The target was immunity protein 22 of a Sphingobacterium polymorphic toxin system: MIYYIYTVIIIQYKHNITFMSWDIVLFNSKQKITDLEEIQEDLLIDTDFFTPIQSYFKRIEVKDNCSTIIGDGFEIDYFVDDKLSSNELLHLYGENAIYEMIKLAKLQGWQIYDSGLDGMIDLNNPSHNGYNRFNEYVDEVLKKSD

The starting design was an 88-residue minibinder: PNLRFLSLDDLQIFVEEAYEIIKESDDVSDDEREEILEDLEELMELFEEYKKSKSRARYVAKIARVMHLLKRDHPIIRELYFEFKRSR

Co-folded model of the target and the binder:
């Protein structure tokens, strides 16, 4: 019992320390954004990000103004408000979260800034940003759909 | 009950509290303290610009970037961030 308790505490502690969100910002813009300093504010498009997100994901848990998307091997947290916006900050947990966000952004015509890379994601060639398992992930999802 | 993420308003509060804690901390070297305080000061400036700007999109992304660097590079910030989330 003592060893089991210590093992559970150590696993929980490591999980809490290493469970940092991967933060991205969605943009909707007429401009292809390549650098944050080059954003032309008059080309940004005020957008309802939440309806397409809610339609795309099967399970979303809501507490107050906080929503959590729960998927297979990933979670995504974001705040909901009543106003349209040209951008949306999301907190990603688990590698599959970014793969799903790339898919959704392609469908909607949105753009993604990755705070970890300090750069915009090439949605057509995600491996250029180091997302080397994206194609494998898409193939796995298609197999499950069969 | 763990809050796993912070609103931008809560993040601004965290940055201000972390600044005061790091300023007086015995747990960091003088060099690390200086690095952390410079980044926390940058965040405070970004939050001010975010609140003043009619168009806020670039500041949201810049805030996210600096927070990423702080959490990546400074274990004490990761610990403070985690503890702050628990207290909310």
């Amino acid at each position: 019992m003592i060893y089991y308790i210590y093992t559970v505490i150590i696993i929980q502690y490591k999980h809490n320390i290493t469970f940092m969100s991967w933060d991205i910002v969605l943009f909707n813009s007429k401009q292809k954004i390549t650098d944050l300093e080059e954003i032309q504010e008059d080309l940004l498009i005020d957008t309802d990000f939440f309806t397409p997100i809610q339609s795309y994901f099967k399970r979303i848990e809501v507490k107050d103004n906080c929503s959590t998307i729960i998927g297979d091997g990933f979670e995504i947290d974001y705040f909901v408000d009543d106003k349209l916006s040209s951008n949306e900050l999301l907190h990603l947990y688990g590698e599959n979260a970014i793969y799903e966000m790339i898919k959704l952004a392609k469908l909607q015509g949105w753009q993604i800034y990755d705070s970890g890379l300090d750069g915009m994601i090439d949605l057509n060639n995600p491996s250029h940003n180091g997302y080397n398992r994206f194609n494998e992930y898409v193939d796995e999802v298609l197999k499950k759909s069969d | 009950p763990n809050l796993r993420f912070l609103s931008l308003d809560d993040l601004q509060i965290f940055v201000e509290e972390a600044y005061e804690i790091i300023k007086e901390s015995d747990d960091v070297s003088d060099d690390e303290r200086e690095e952390i305080l410079e980044d926390l000061e940058e965040l405070m400036e970004l939050f001010e610009e975010y609140k003043k700007s009619k168009s806020r999109a670039r500041y949201v992304a810049k805030i996210a970037r600096v927070m990423h660097l702080l959490k990546r590079d400074h274990p004490i910030i990761r610990e403070l961030y985690f503890e702050f989330k628990r207290s909310r």

The site spanned the target's strands, including V25, F27, F79 and H91, and a neighbouring rim bearing the acidic E37 and D118. The binder met it with its N-terminal loop and its third and fourth helices. All structures and binding outcomes came from prediction rather than measurement. Each variant was made from, and compared with, the best design so far, termed the incumbent.

## Variant 1: R65H

Relative to the starting design, R65H was predicted to be detrimental to binding. In helix 3, the arginine had hydrogen-bonded to the backbone of target S115 and G116 and formed a salt bridge with target D118. Histidine kept the S115 bond but lost the G116 bond and the bridge, probably because it is shorter and mostly uncharged.

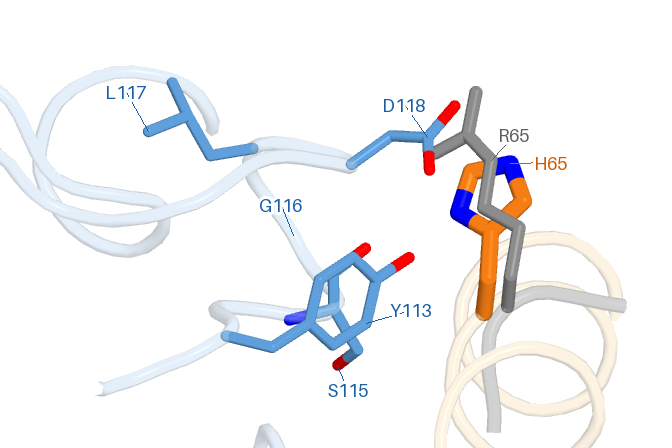
R65H near target S115, G116 and D118, with the old side chain gray, the new one orange and target residues blue. Only one of the repeated predictions is pictured each time, with dashes for its possible hydrogen bonds; the discussion ignores those that don't recur across predictions.

## Variant 2: K62R+H68K

Per the model, K62R+H68K probably lowered affinity sharply. Along helix 3, K62 had formed a salt bridge with target E37, and H68 had rested against target S115 and G116. The variant could not be placed reliably, so neither replacement could be blamed individually.

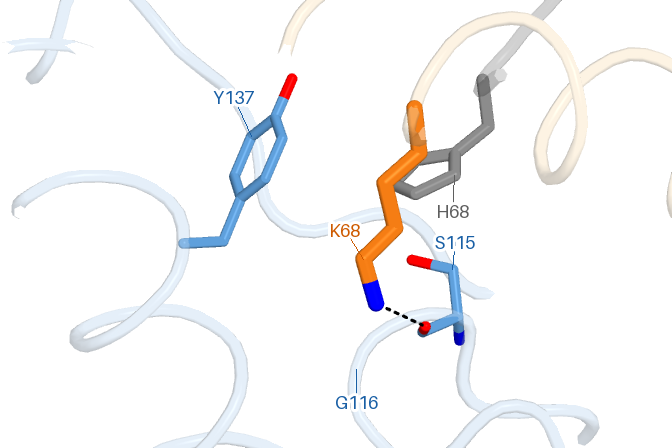
H68K beside target S115, G116 and Y137.

## Variant 3: F5L

Introducing F5L increased the predicted affinity, and this variant became the incumbent. From the N-terminal loop, leucine lay against target C66, D77, Y78, F79 and H91, as phenylalanine had. A smaller, more flexible hydrophobic side chain may have fitted this patch better, although the unchanged partners left the cause open.

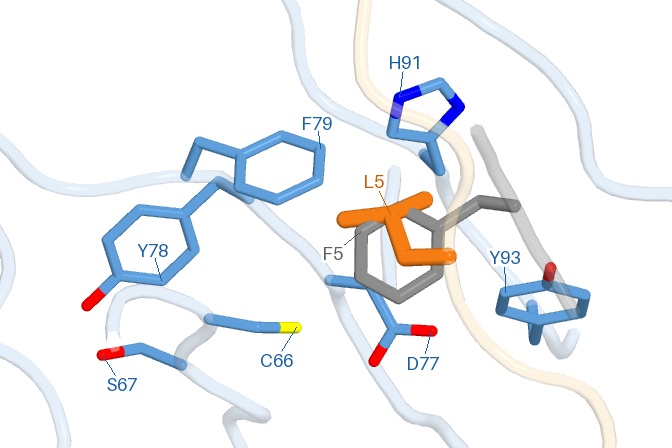
F5L among target C66, D77, Y78, F79 and H91.

## Variant 4: R4L+K62V

Modelled binding after R4L+K62V deteriorated greatly, and no dependable pose emerged. Binder loop residue R4, initially paired with target E75, had no stable contact in the incumbent, whereas K62 still paired with target E37. Valine cannot form that salt bridge, a plausible but unisolated cause.

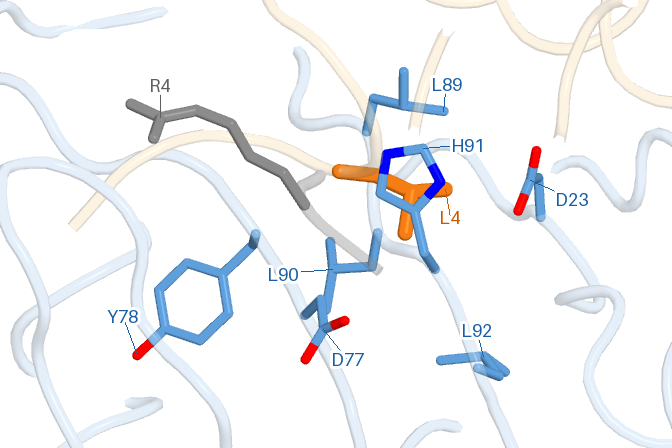
R4L near target D77, Y78 and H91, with the variant laid onto the incumbent's pose.

## Variant 5: R65G

R65G was expected to bind less well than the incumbent. Glycine only grazed target Y113 and S115, and the binder adopted a different pose. Arginine's hydrogen bonds and its bridge to target D118 were gone, suggesting that they had helped position helix 3.

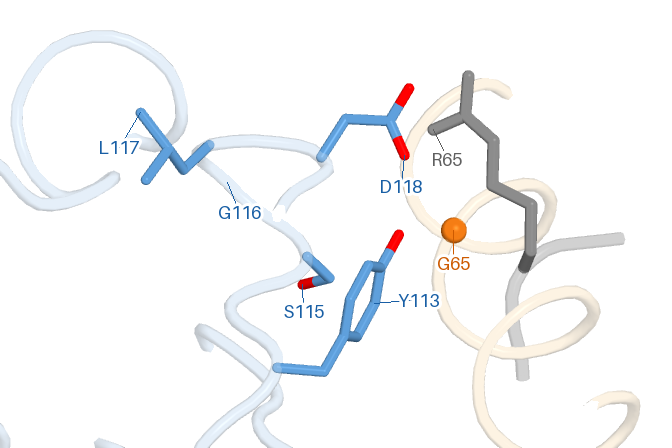
R65G beside target Y113, S115 and D118.

## Variant 6: P1M

According to the model, P1M probably reduced affinity. The binder's terminal proline had lain against target Y93, while methionine found no lasting partner. The rigid proline ring may have suited the aromatic surface better than a mobile chain.

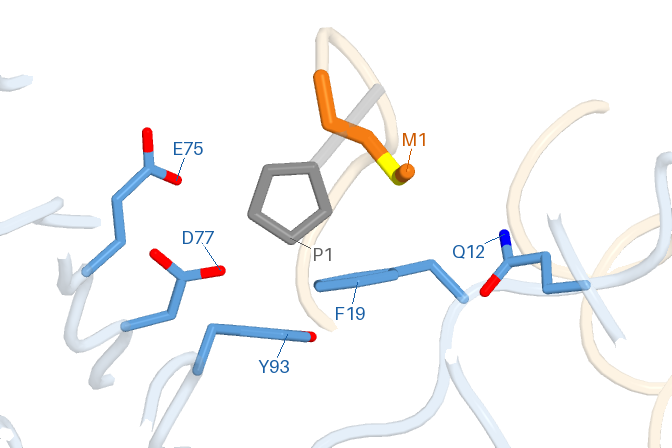
P1M with target F19, E75 and Y93.

## Variant 7: R65K

Introducing R65K greatly decreased the computed affinity. Lysine retained the salt bridge to target D118 and touched target Y113, but lost the backbone hydrogen bonds. The pose shifted, bringing binder A61 against target F27, binder R78 against target Y137, and binder R72 near the like-charged target R133. Positive charge alone apparently could not replace arginine's branched hydrogen-bonding group, though the local contacts did not explain why lysine fared worse than glycine.

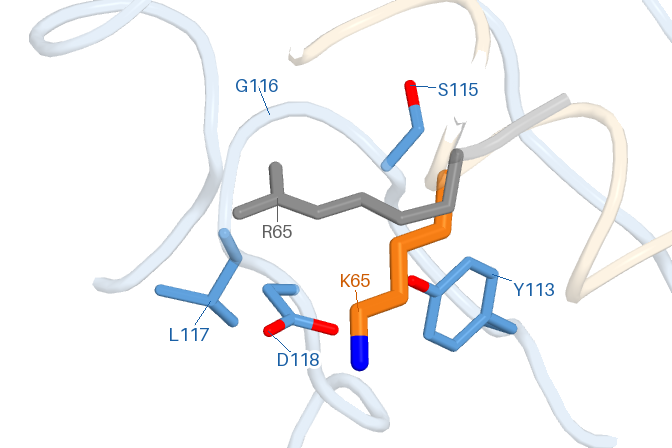
R65K beside target Y113, S115, G116 and D118.

## Variant 8: R65K+D73T

Predicted binding after R65K+D73T fell steeply. Lysine again paired with target D118 without bonding to the backbone, and binder A61 gained contact with target F27. Position 73 in helix 3 had no steady partner before or after. The result was consistent with the cost of R65K alone.

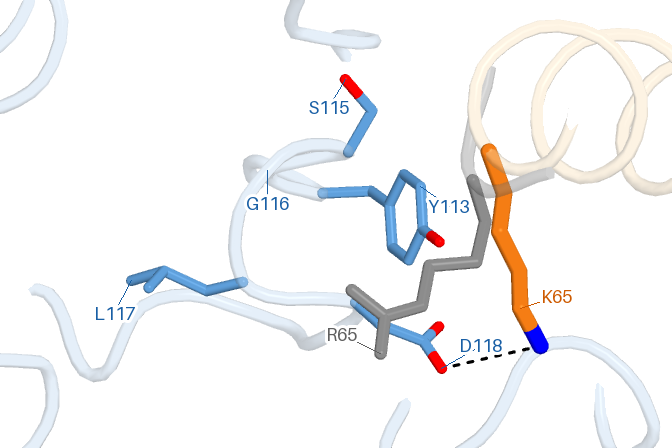
R65K near target S115, G116 and D118.

## Variant 9: A61E

A61E was predicted to be highly detrimental to binding. The helix 3 alanine had nestled against target L36 and Y113, and with glutamate no reliable pose was found. A larger, charged side chain was probably hard to accommodate in this mainly hydrophobic space.

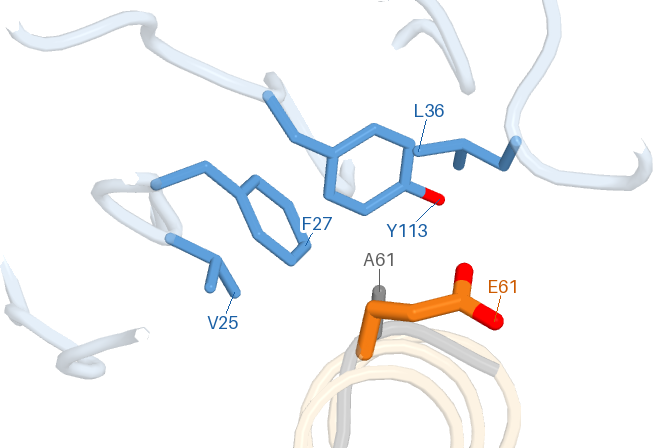
A61E among target V25, F27, L36 and Y113.

## Variant 10: R65L+R78S

Per the model, R65L+R78S probably weakened affinity severely, and the binder's placement became uncertain. Leucine's side chain cannot reproduce the polar bonds of R65, while serine offers less surface than R78, which had reached from helix 4 to target M20. Their contributions were not separable.

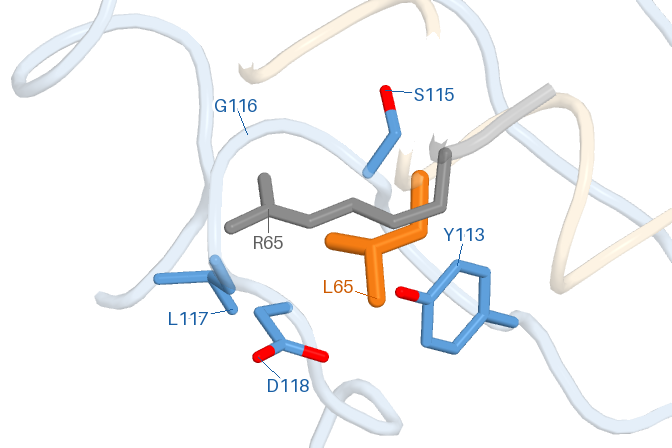
R65L beside target S115, G116 and D118.

## Variant 11: L8V+F82Y

Introducing L8V+F82Y caused a large drop in predicted affinity. In helix 1, valine lost leucine's faint contact with target L89. In helix 4, phenylalanine had touched target N16, whereas tyrosine lay against target F19 and hydrogen-bonded to the backbone of F19 and M20. The pose also shifted, so the new bonds may have come at the expense of the overall fit.

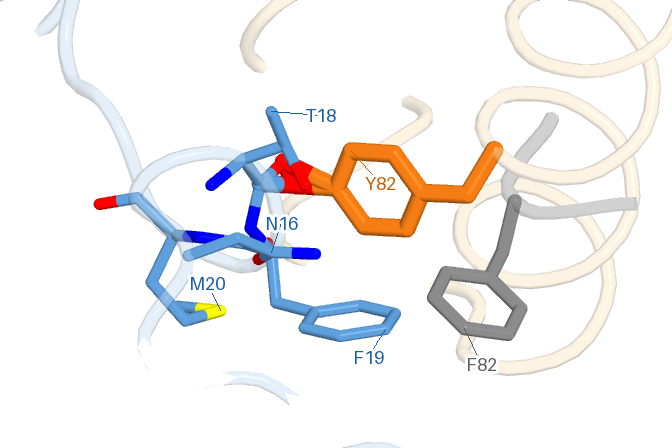
F82Y near target N16, F19 and M20.

## Variant 12: P1M+D9E

Computed binding after P1M+D9E deteriorated. Methionine again gave up the contact with target Y93, and neither acidic residue at position 9 in helix 1 engaged the target steadily. The outcome resembled that of P1M alone.

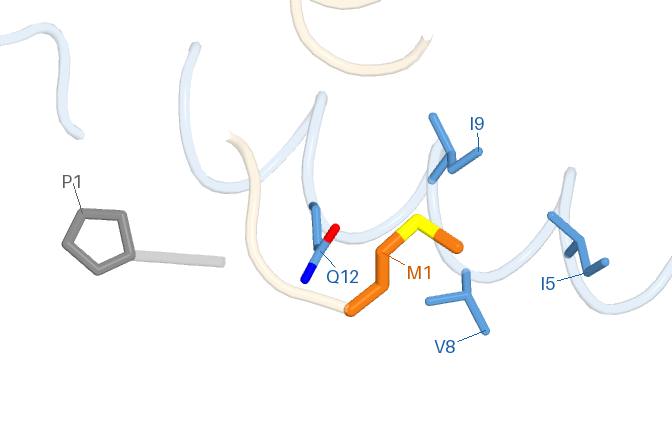
P1M near target I5, V8, I9 and Q12, with the old binder laid onto the new pose.

## Variant 13: V60L+A61D

Relative to the incumbent, V60L+A61D was expected to impair binding severely, and no trustworthy pose was obtained. In helix 3, V60 had met target V25, and A61 target L36 and Y113. Aspartate probably suffered as glutamate had, although added bulk at position 60 could also have contributed.

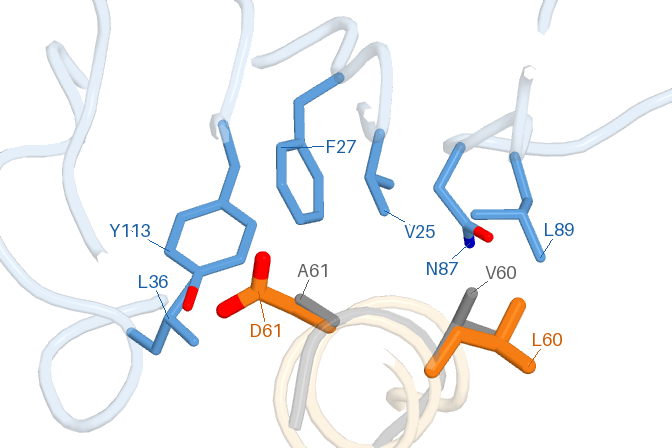
V60L+A61D near target V25, L36 and Y113, with the variant laid onto the incumbent's pose.

## Variant 14: V15A+R78I

In the model, V15A+R78I probably boosted affinity, and both replacements joined F5L in the incumbent. Isoleucine kept arginine's contact with target M20 and added target Y13 and N16, while binder P75 also reached Y13. Position 15 in helix 1 made no steady target contact in either form. Broader nonpolar packing may have helped, but so might an indirect effect of V15A.

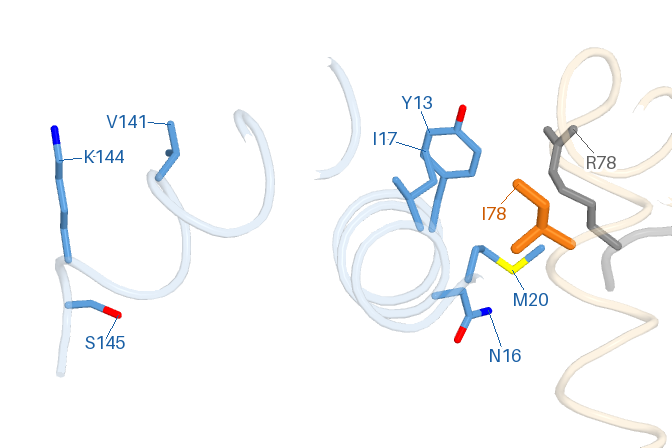
R78I among target Y13, N16 and M20.

## Variant 15: R4N+R65H

Introducing R4N+R65H decreased the modelled affinity. The loop asparagine merely brushed target K63, and histidine again lacked the bond to target G116 and the bridge to target D118. Binder I78 gained contact with target I17, but the outcome still echoed R65H alone.

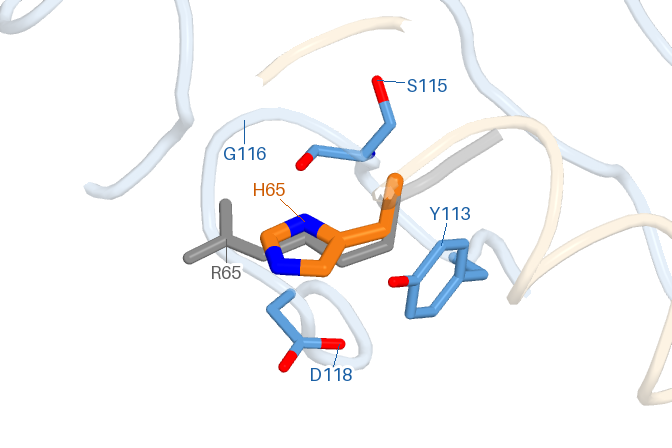
R65H beside target S115, G116 and D118.

## Variant 16: I78R+K85R

Predicted binding after I78R+K85R remained comparable, and the incumbent was retained. Restoring arginine at 78 kept target M20 but gave up target Y13 and N16, and binder P75 also left Y13. Further along helix 4, R85 skimmed target Y93, where lysine had lacked a stable partner. Unless K85R compensated, isoleucine's extra packing seemed to matter little.

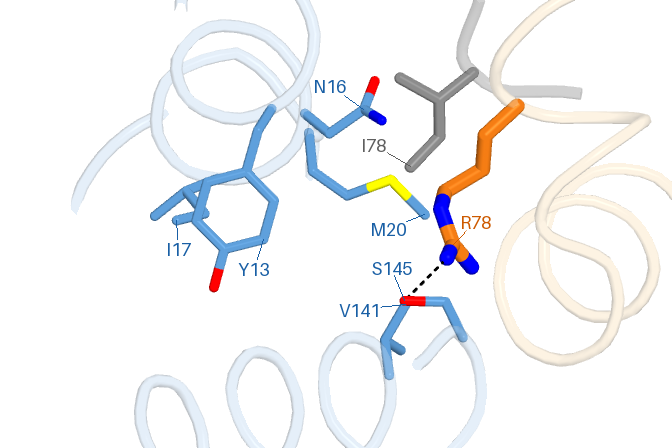
I78R near target Y13, N16 and M20.

## Variant 17: R56G+I78R

R56G+I78R was predicted to benefit binding, and both replacements were carried forward. In the loop before helix 3, position 56 exchanged a glancing contact with target E41 for one with target N87. Binder S55 gained a backbone hydrogen bond with N87 but stopped packing against E41, and binder R58 gained packing and a backbone hydrogen bond with target L36.

Binder R78 again kept only target M20, while binder P75 lost target Y13 and binder F82 lost target M20. Glycine's flexibility may have let the loop settle more closely, though R56G was never tested alone.

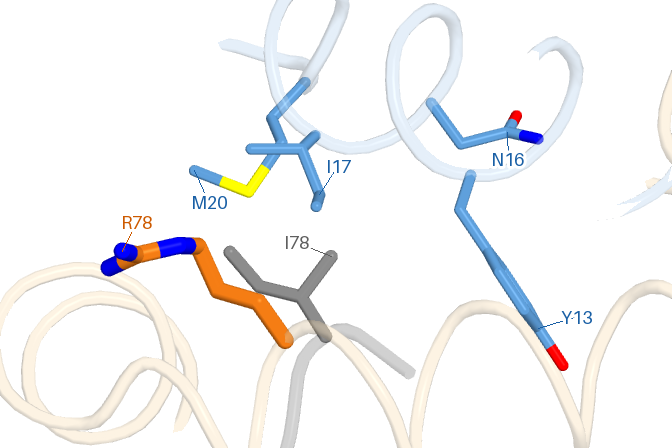
I78R beside target Y13, N16, I17 and M20.

## The final design and the target's preferences

Variant 17 was the best design overall, with a confidently modelled interface and far better predicted binding than the start. Position 78 had returned to arginine, leaving F5L+V15A+R56G: PNLRLLSLDDLQIFAEEAYEIIKESDDVSDDEREEILEDLEELMELFEEYKKSKSGARYVAKIARVMHLLKRDHPIIRELYFEFKRSR

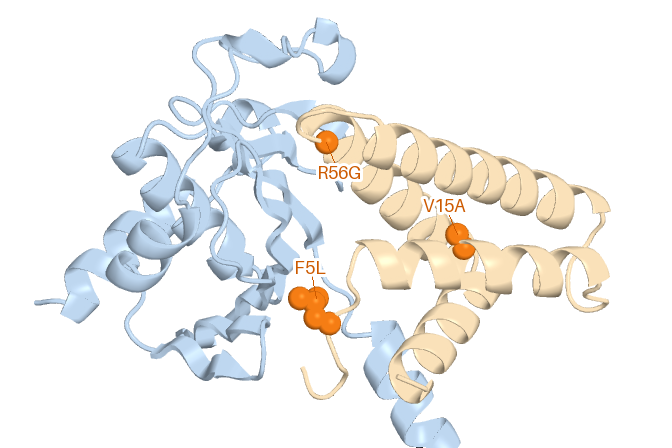
The final complex, with the target pale blue, the binder pale orange and side chains that differ from the start as orange spheres.

The predictions favored an interface carried by binder helix 3 and the N-terminal loop. Position 65 called for arginine, which bonded to the backbone of target S115 and G116 while pairing with target D118. Position 61 suited a small nonpolar residue against target L36 and Y113. Binder V60 against target V25, K62 opposite target E37 and H68 against target G116 also appeared worth keeping, although each was changed only in combination. In the N-terminal loop, the model preferred proline at 1 against target Y93 and leucine at 5 on the largely aromatic patch around target F79.

Binder position 78 accepted either arginine or isoleucine beside target M20, while glycine at 56 and alanine at 15 were supported only by paired replacements. The predictions argued against acidic residues at 61, methionine at 1, the L8V+F82Y pair, and every substitute tried for R65, even one that preserved its charge.